# Substitutions in an antibody Fv against a helix-turn-helix domain protein

The target is a helix-turn-helix domain protein: MPALPGYYTVAEAAERLGYASPSTIKNGCQAGKIPAYKVAKTWLIPEDWVLQQEKETPKGQGNRGGERKM

The starting Fv, numbered sequentially along each chain: VH: QVQLQQSGPRLVRPSQTLSLTCAISGDSVSNIRVAWSWIRQSPSRGLEWLGRTLFLLEAVDDYAVSVKSRITVNPDTSRNQFTLQLNSVTPEDTALYYCARATSSGGRPPGYFDYWGQGTLVTVSS VL: QSALTQPASVSGSPGQSITISCTGTSSDIGGYDRVSWYQQHPDKAPKVLLYEVSKRPSGVSSRFSGSKSGNTASLTISGLQAEDQADYHCSSLDLFQPSVFGGGTKLTVL

A model of the two together, with the target as the first chain:
Amino acid sequence: MPALPGYYTVAEAAERLGYASPSTIKNGCQAGKIPAYKVAKTWLIPEDWVLQQEKETPKGQGNRGGERKM
Amino acid sequence: QVQLQQSGPRLVRPSQTLSLTCAISGDSVSNIRVAWSWIRQSPSRGLEWLGRTLFLLEAVDDYAVSVKSRITVNPDTSRNQFTLQLNSVTPEDTALYYCARATSSGGRPPGYFDYWGQGTLVTVSS
Amino acid sequence: QSALTQPASVSGSPGQSITISCTGTSSDIGGYDRVSWYQQHPDKAPKVLLYEVSKRPSGVSSRFSGSKSGNTASLTISGLQAEDQADYHCSSLDLFQPSVFGGGTKLTVL
């Protein structure tokens, strides 16, 4: 579960979406391509975005480099 | 029972700052499950979301792109209220201003407005 | 800034059913199940009728129902009554602007 209900950290979002590394998600947050809040030193991503990404982009097992499409 | 009571001046001159206050009873401005929002209404633009403050580990804010350079929304935990400041107003800022609480089911991020203030008609005119 | 499109006005007679549409994009209505509807009588603040597409708050009549398909949400009012004459506003989550509104629909009863 996210540390704040309704939001995912970058690591939690990466795990939920099947990325081998959180870097793609972190870079998307930093670039403003993922709707997220920077609170202290932590990115908080609304669950709505994460769950919609899970629906739109099938994931394989293992490393999944590259960006997800909206 | 949540109630939102608005106050503030109704006439503001161009180039000045519009300031409104929304006092909350029956809930806390620091409630982490809701957001505290300002919405305005005019005949030409209908309802227009302006911005909000919410607590995500600390107070954060969101502002509409159209007013982002001029708007500030601040919580005041000691008085259990939140404020709108809109700088450098023009006659196009004339509108009926509402404060509103946003909430959701199931602990999700706030998504709909369940309580509204009574509205304050603000006229920007010289 | 994305605005949701509603018809400017609709009308119906007592007892009829009417439907008000609200059309957006895949970034708002189409992307999330976070559509809400508000009723506003003259000189009154809006009051929520539906949230999360089709859910009714306690105290809202079951005559009000909601749905969505693709990028279009719909509010249906069955058994139209005189007190339903009001303005109706839709709103949707848009995660980059958290909330966006439609232009509003004036409902005239008979």
């Amino acid at each position: 579960m996210p540390a704040l209900p309704g939001y995912y950290t970058v690591a939690e979002a990466a795990e939920r979406l099947g990325y081998a590394s959180p870097s793609t998600i972190k870079n998307g947050c930093q670039a403003g391509k993922i709707p997220a809040y920077k609170v202290a030193k932590t990115w908080l991503i609304p669950e709505d975005w994460v769950l919609q990404q899970e629906k739109e982009t099938p994931k394989g097992q293992g490393n999944r480099g590259g960006e997800r499409k909206m | 029972q949540v109630q939102l009571q608005q106050s503030g001046p109704r006439l503001v001159r161009p180039s000045q700052t519009l300031s409104l206050t929304c006092a909350i009873s029956g809930d806390s401005v620091s409630n982490i499950r809701v957001a505290w929002s300002w919405i305005r209404q005019s005949p030409s633009r209908g309802l227009e979301w302006l911005g909000r403050t919410l607590f995500l580990l600390e107070a954060v804010d969101d502002y509409a792109v159209s007013v982002k350079s001029r708007i500030t929304v601040n919580p005041d935990t000691s008085r259990n209220q939140f404020t709108l400041q809109l700088n450098s107003v023009t006659p196009e800022d004339t509108a009926l201003y509402y404060c509103a609480r946003a909430t959701s089911s199931g602990g999700r991020p706030p998504g709909y407005f369940d309580y509204w203030g009574q509205g304050t008609l603000v006229t920007v005119s010289s | 800034q994305s605005a949701l499109t509603q018809p400017a006005s609709v009308s119906g007679s007592p007892g009829q059913s009417i439907t008000i549409s609200c059309t957006g994009t895949s970034s708002d209505i189409g992307g999330y199940d976070r559509v809400s509807w508000y009723q506003q009588h003259p000189d009154k603040a809006p009051k929520v009728l539906l949230y999360e597409v089709s859910k009714r708050p306690s105290g809202v009549s079951s005559r009000f129902s909601g749905s969505k398909s693709g990028n279009t949400a719909s509010l249906t009012i069955s058994g139209l009554q005189a007190e339903d004459q009001a303005d109706y506003h839709c709103s949707s989550l848009d995660l980059f602007q958290p909330s966006v509104f439609g232009g509003g629909t004036k409902l005239t009863v008979l």

Nothing here is measured; the structures and all effects on binding are computed predictions.

## Variant 1

Under heavy Arg108 to Leu and light Gly31 to Ile, predicted affinity falls steeply. In CDR-H3, leucine lies against target Glu47 as arginine did, while in CDR-L1 isoleucine turns a glancing touch on target Gln52 into proper packing. Heavy Gly107 also gains a backbone hydrogen bond to target Gly6. These contacts do not explain the loss, though removing a positive charge beside a glutamate may contribute. The starting design remains the template, on which the next variant is built.

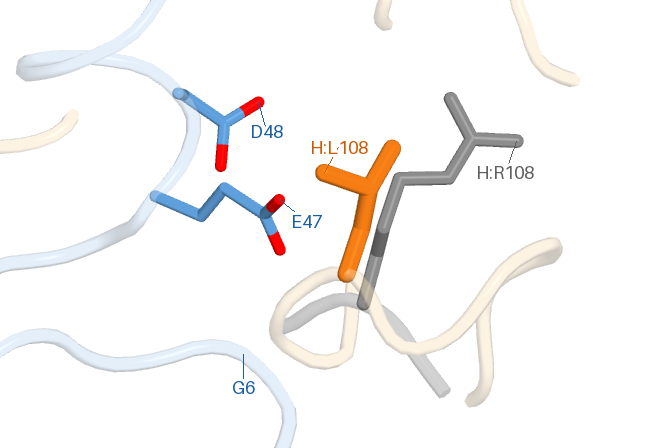
Heavy Arg108 to Leu, with the old side chain gray, the new one orange, and target Gly6, Glu47 and Asp48 blue. Throughout, dashed lines are the polar contacts of just the one model drawn; some don't hold up in repeat predictions, and the text doesn't count them.

## Variant 2

With heavy Leu56 to Asn and light Leu93 to Ile, the variant is predicted to underperform the template badly. In the template, heavy Leu56 of CDR-H2 nestles among target Leu4, Tyr7 and Tyr37, and light Leu93 of CDR-L3 meets target Asp48. The variant cannot be placed reliably on the target. A polar amide probably suits that hydrophobic patch poorly, but the light substitution may share the blame.

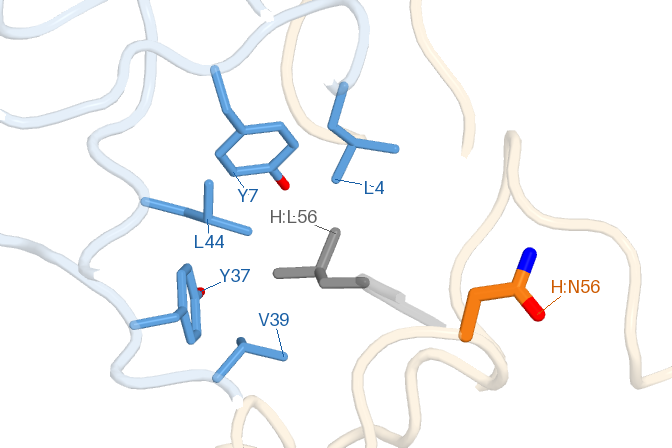
Heavy Leu56 to Asn, overlaid on the template's pose, with target Leu4, Tyr7 and Tyr37.

## Variant 3

Changing heavy Arg52 to Trp and light Tyr32 to Asp severely hurts predicted binding. Heavy Arg52, in CDR-H2, normally hydrogen bonds to target Tyr37, and light Tyr32, in CDR-L1, covers Asp48 and Gln52 on a target helix. No dependable complex emerges. Tryptophan is unlikely to reproduce arginine's bonding geometry, and aspartate would bring a like charge toward target Asp48.

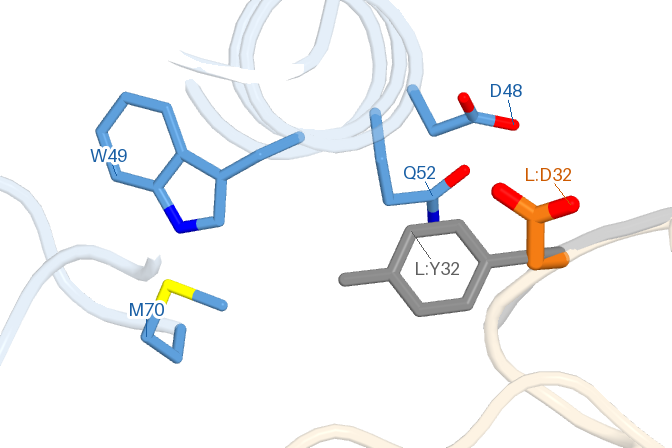
Light Tyr32 to Asp, overlaid on the template's pose, with target Asp48, Trp49 and Gln52.

## Variant 4

Under heavy Arg52 to Ser and light Leu95 to Tyr, modelled affinity drops sharply. The template's light Leu95, in CDR-L3, fits against target Pro35, Pro46, Asp48 and Trp49. The variant's placement is uncertain, so any reason is an inference: tyrosine may crowd that site, and serine is probably too short to reach target Tyr37 as arginine does.

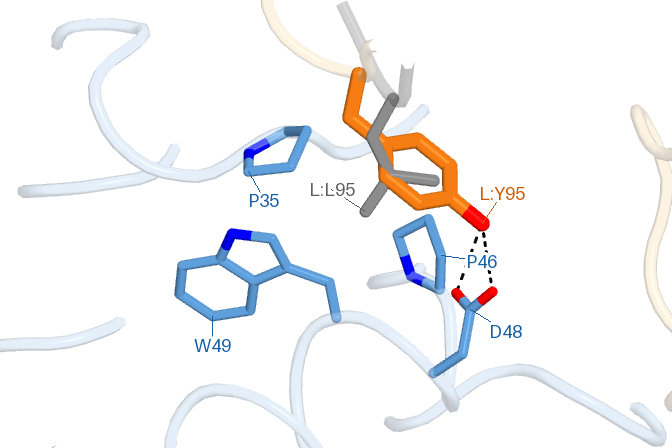
Light Leu95 to Tyr, with target Pro35, Pro46, Asp48 and Trp49.

## Variant 5

Heavy Leu56 to Ile with heavy Pro109 to Gly falls far short of the template in predicted binding. Heavy Pro109 ordinarily seats CDR-H3 on target Gly6, Tyr7 and Pro46, and the variant finds no convincing binding mode. Glycine removes the ring and probably loosens the loop, while isoleucine branches closer to the backbone and may fit the leucine's patch less well.

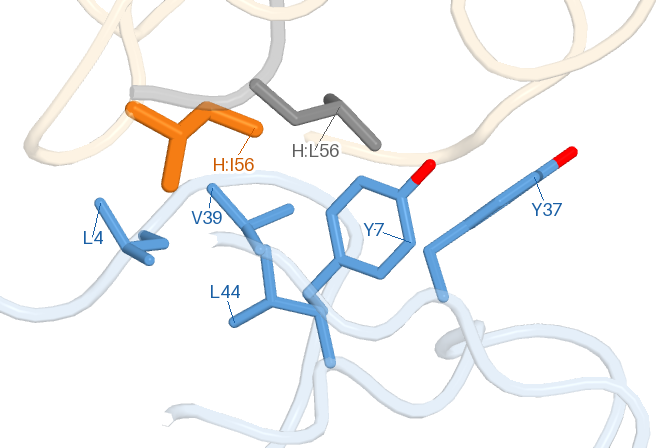
Heavy Leu56 to Ile, with target Leu4, Tyr7 and Tyr37.

## Variant 6

Changing heavy Pro109 to Asn and light Tyr32 to Trp greatly weakens computed binding. The proline's contacts around target Tyr7 and the tyrosine's on the target helix have no trustworthy counterparts, because the complex is poorly defined. Asparagine lacks proline's rigid, nonpolar ring, and tryptophan may be too broad for its site; either could account for the result.

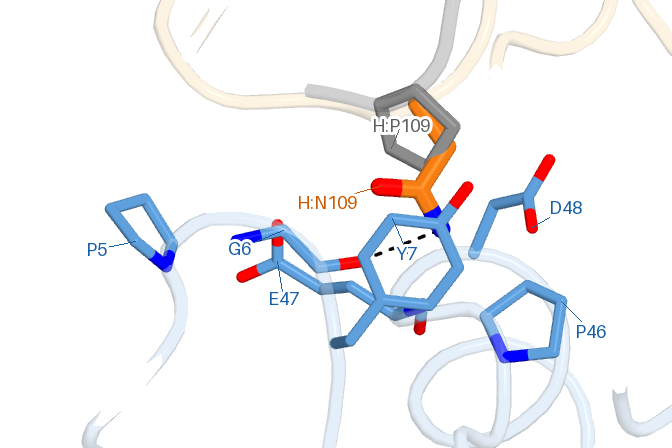
Heavy Pro109 to Asn, with target Gly6, Tyr7 and Pro46.

## Variant 7

Under heavy Leu54 to Tyr and heavy Val60 to Gly, expected affinity moves far downward. Both sit in CDR-H2, where the leucine only grazes target Tyr7 and the valine rests on target Tyr37. The new contacts cannot be assigned with confidence. Glycine would leave that side of target Tyr37 unsupported, and there may be little room for the added ring.

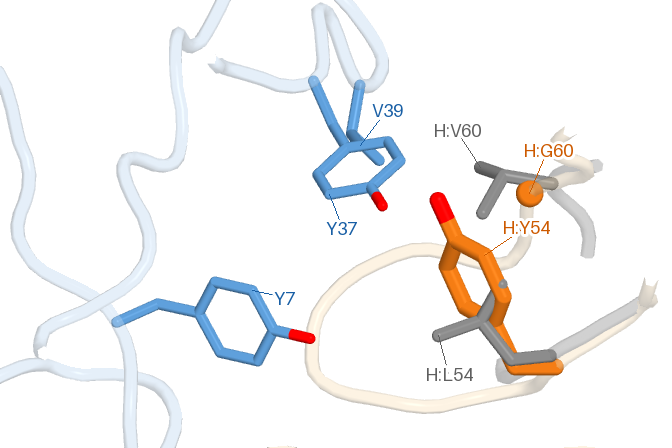
Heavy Leu54 to Tyr and Val60 to Gly, overlaid on the template's pose, with target Tyr7, Tyr37 and Val39.

## Variant 8

With heavy Leu56 to Ile and light Leu93 to Tyr, predicted binding trails the template's by a wide margin. Isoleucine keeps target Tyr7 and Tyr37 but loses target Leu4. The new tyrosine still meets target Asp48, whereas neighbouring light Leu95 no longer does. Side-chain shape seems to matter beyond simple hydrophobicity, although the two effects cannot be separated.

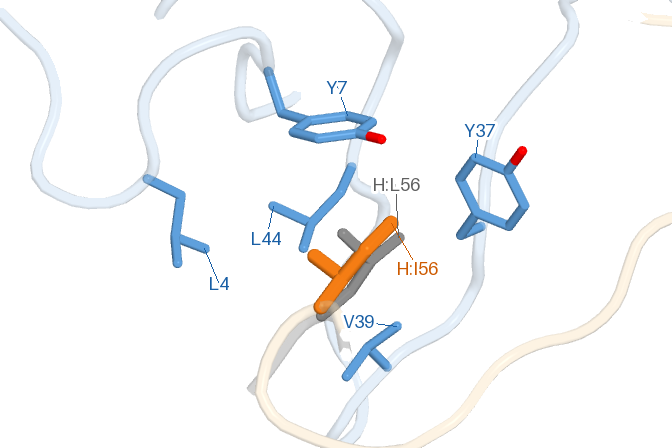
Heavy Leu56 to Ile, with target Leu4, Tyr7, Tyr37, Val39 and Leu44.

## Variant 9

Changing light Tyr32 to Thr and light Phe96 to Trp hurts predicted binding, though less drastically. Threonine makes no lasting contact where tyrosine covered target Asp48 and Gln52. In CDR-L3, tryptophan retains phenylalanine's contacts with target Lys33, Ile34 and Pro35 and adds target Gly32. Heavy Pro109, meanwhile, loses target Pro46. The larger ring apparently does not make up for the packing lost elsewhere.

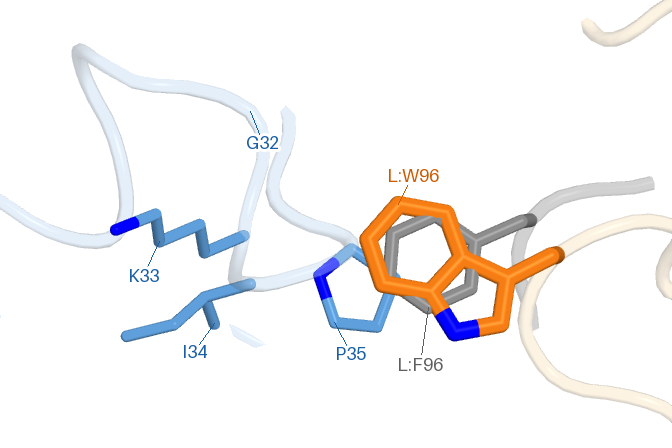
Light Phe96 to Trp, with target Gly32, Lys33, Ile34 and Pro35.

## Variant 10

Under heavy Leu56 to Lys and heavy Val60 to Met, computed affinity declines markedly. Both original side chains lean on target Tyr37, and the variant has no well-defined position on the target. Lysine would put a charge into a largely nonpolar patch, which is usually costly, and methionine may be too long for the valine's place.

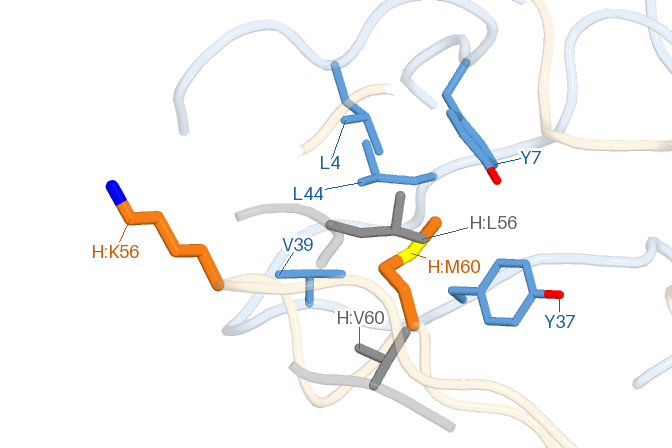
Heavy Leu56 to Lys and Val60 to Met, with target Leu4, Tyr7 and Tyr37.

## Variant 11

With heavy Asp61 to Trp and heavy Gly107 to Ser, the variant is predicted to outperform the template. In CDR-H2, the aspartate has no stable contact, and tryptophan just brushes target Tyr37. In CDR-H3, glycine only skims target Pro5 and Gly6, whereas serine makes a backbone-to-backbone hydrogen bond with that Gly6.

Since the bond uses the main chain, serine may help by restricting the loop to a suitable conformation. Removing an acid or adding an aromatic ring at heavy 61 could matter as well, so neither substitution earns sole credit. Both pass into the new template.

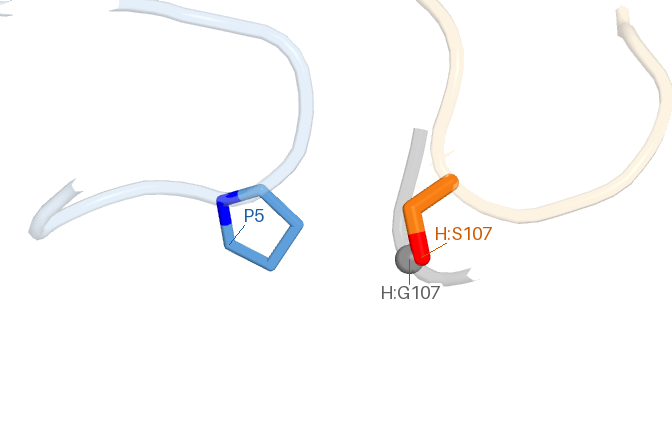
Heavy Gly107 to Ser, with target Pro5.

## Variant 12

Changing heavy Glu58 to Thr and heavy Pro110 to Trp badly damages modelled binding. In the template, the CDR-H2 glutamate lies against Val39 on a target strand, and the CDR-H3 proline has only marginal contact with target Tyr7. No reliable arrangement is found for the variant. Threonine may lack the reach, or exchanging proline for a bulky indole may reshape CDR-H3.

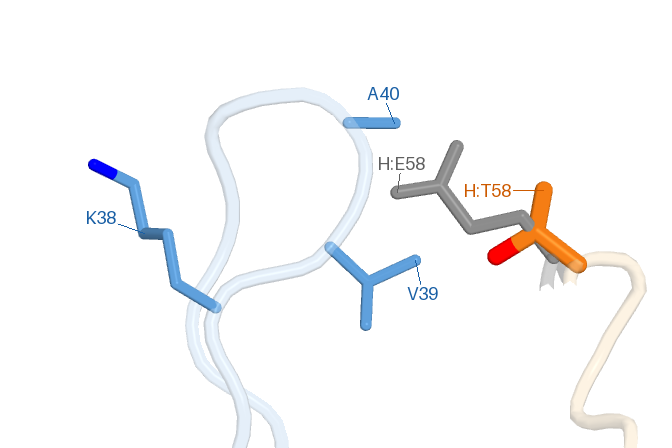
Heavy Glu58 to Thr, overlaid on the template's pose, with target Lys38, Val39 and Ala40.

## Variant 13

Under light Gly31 to Asn and light Leu95 to Ile, predicted affinity plunges. The glycine sits at the fringe by target Gln52, and the leucine bridges target Pro35 and the surface around Asp48. The variant's geometry is too uncertain for contacts to explain this. Glycine may permit a backbone shape that CDR-L1 needs, which would also fit variant 1, but isoleucine could equally be responsible.

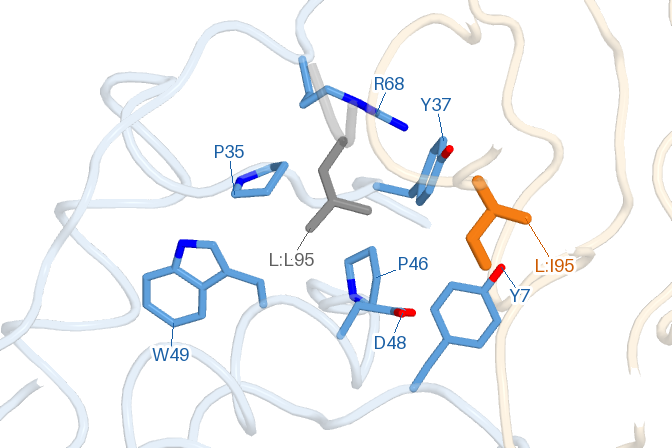
Light Leu95 to Ile, overlaid on the template's pose, with target Pro35, Pro46, Asp48 and Trp49.

## Variant 14

Heavy Ser107 to Gly with heavy Pro109 to Thr leaves expected binding far below the template's. The restored glycine keeps the backbone bond to target Gly6, so that bond does not require serine. Proline's packing on target Gly6, Tyr7, Pro46 and Glu47 gives way to threonine's faint touches on target Tyr7, Pro46 and Asp48, though heavy Leu56 gains target Leu44. Losing the proline looks the likelier cause, but the reversion may contribute.

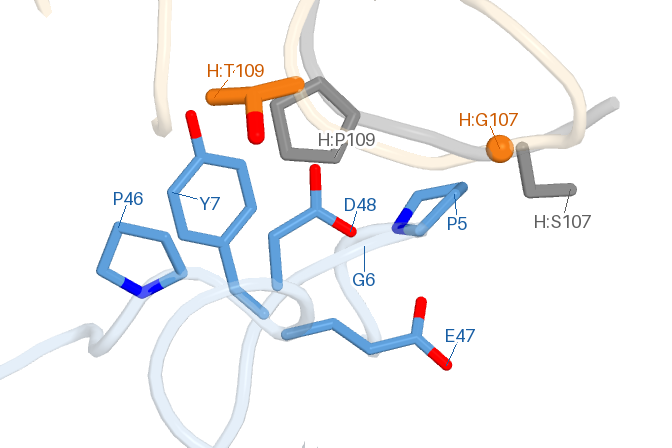
Heavy Pro109 to Thr and Ser107 to Gly, with target Gly6, Tyr7, Pro46 and Glu47.

## Variant 15

Changing light Ser26 to Asp and light Leu95 to Thr helps predicted binding. Light 26, in CDR-L1, has no persistent target contact before or after. At light 95, threonine keeps target Pro35 but gives up leucine's contacts with target Pro46, Asp48 and Trp49.

The contacts therefore do not explain the gain. A small side chain with a hydroxyl may sit more comfortably near target Asp48, or the aspartate may act indirectly on its own loop. Both substitutions join the template.

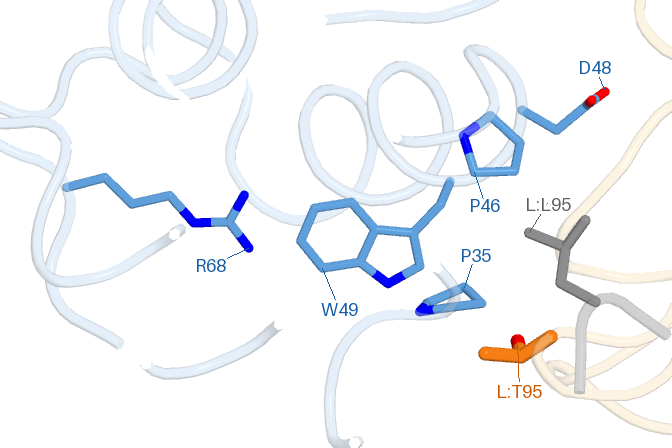
Light Leu95 to Thr, with target Pro35, Pro46, Asp48 and Trp49.

## Variant 16

Under heavy Pro109 to Lys and light Thr95 to Val, modelled affinity falls a long way. In this template the proline rests on target Gly6, Tyr7 and Glu47, and the threonine on target Pro35. The variant yields no credible complex. Any attraction between lysine and the nearby target acids seems insufficient to offset losing the proline ring, the threonine hydroxyl, or both.

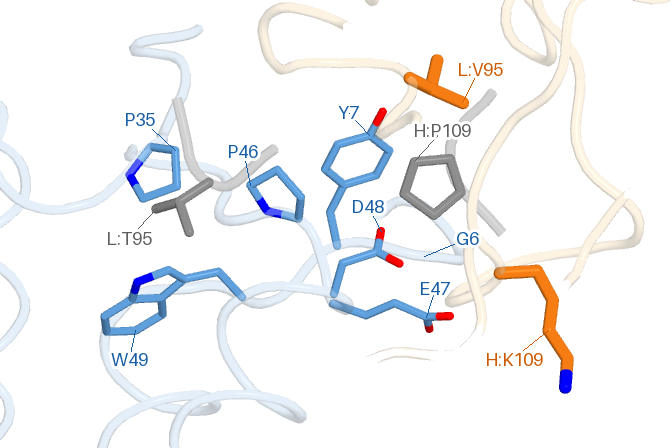
Heavy Pro109 to Lys and light Thr95 to Val, overlaid on the template's pose, with target Tyr7, Pro35, Glu47 and Asp48.

## Variant 17

With heavy Leu56 to Val and light Phe96 to Tyr, the variant is predicted to bind far less well than the template. Valine retains target Tyr7, Tyr37 and Leu44 but, like isoleucine in variant 8, loses target Leu4. Tyrosine holds no steady contact where phenylalanine met target Lys33 and Pro35.

The Fv also shifts: heavy Leu57 picks up target Leu44, while heavy Ser107 loses both target Pro5 and its bond to target Gly6. A shorter aliphatic chain, an added hydroxyl, or the two together may unseat the wider interface. The template stands.

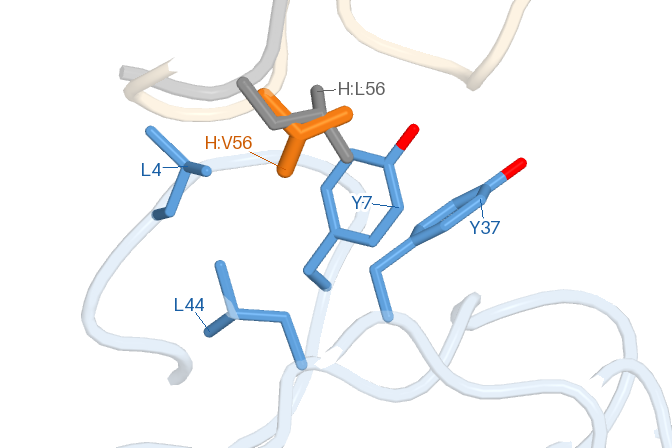
Heavy Leu56 to Val, with the template overlaid on the new pose, beside target Leu4, Tyr7, Tyr37 and Leu44.

## The resulting design

The best design is variant 15, predicted to bind better than the start. It carries heavy Asp61 to Trp, heavy Gly107 to Ser, light Ser26 to Asp and light Leu95 to Thr, and its interface is modelled with confidence.

Its sequence: VH: QVQLQQSGPRLVRPSQTLSLTCAISGDSVSNIRVAWSWIRQSPSRGLEWLGRTLFLLEAVWDYAVSVKSRITVNPDTSRNQFTLQLNSVTPEDTALYYCARATSSGSRPPGYFDYWGQGTLVTVSS VL: QSALTQPASVSGSPGQSITISCTGTDSDIGGYDRVSWYQQHPDKAPKVLLYEVSKRPSGVSSRFSGSKSGNTASLTISGLQAEDQADYHCSSLDTFQPSVFGGGTKLTVL

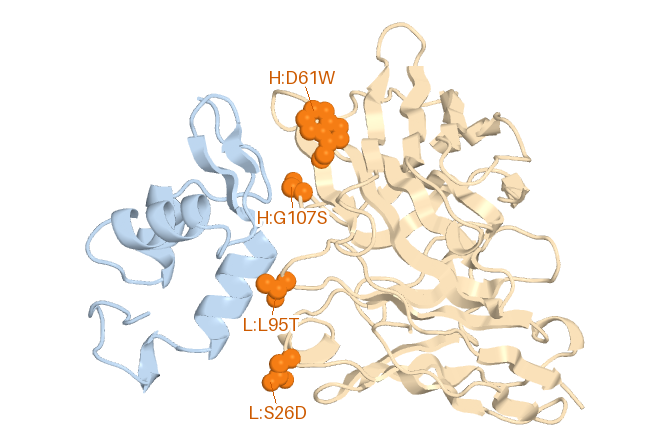
The final complex, with the target pale blue, the binder pale orange and the side chains that differ from the start as orange spheres.

## What the target wants from a binder

Every variant pairs two substitutions, so preferences at single positions are inferred. In and around CDR-H2, the predictions favor aliphatic packing flanked by hydrogen bonds. Heavy Leu56 spans target Leu4, Tyr7, Tyr37 and Leu44, and heavy Leu57 and Glu58 cover target Val39. Heavy Val60 supports target Tyr37, which hydrogen bonds to heavy Arg52 and to Asp62 of the heavy framework.

In CDR-H3, they favor a rigid proline at heavy 109 against target Gly6, Tyr7 and Glu47. They also favor serine at heavy 107, its backbone bonded to target Gly6, in company with tryptophan at heavy 61.

On the light chain, the favored design meets target Asp48 with Tyr32, Leu93 and a salt bridge from Arg34, a position never varied. Light Phe96 covers the target loop at Lys33 and Pro35. Small, polar threonine does best at light 95, alongside light Asp26.

The predictions argue against polar, charged or beta-branched residues at heavy 56, against replacing heavy Arg52, Val60 or Pro109, and against swapping the rings of light Tyr32 and Phe96. Nor do they reward extra contact for its own sake: they favor keeping these anchors intact and adjusting the residues beside them.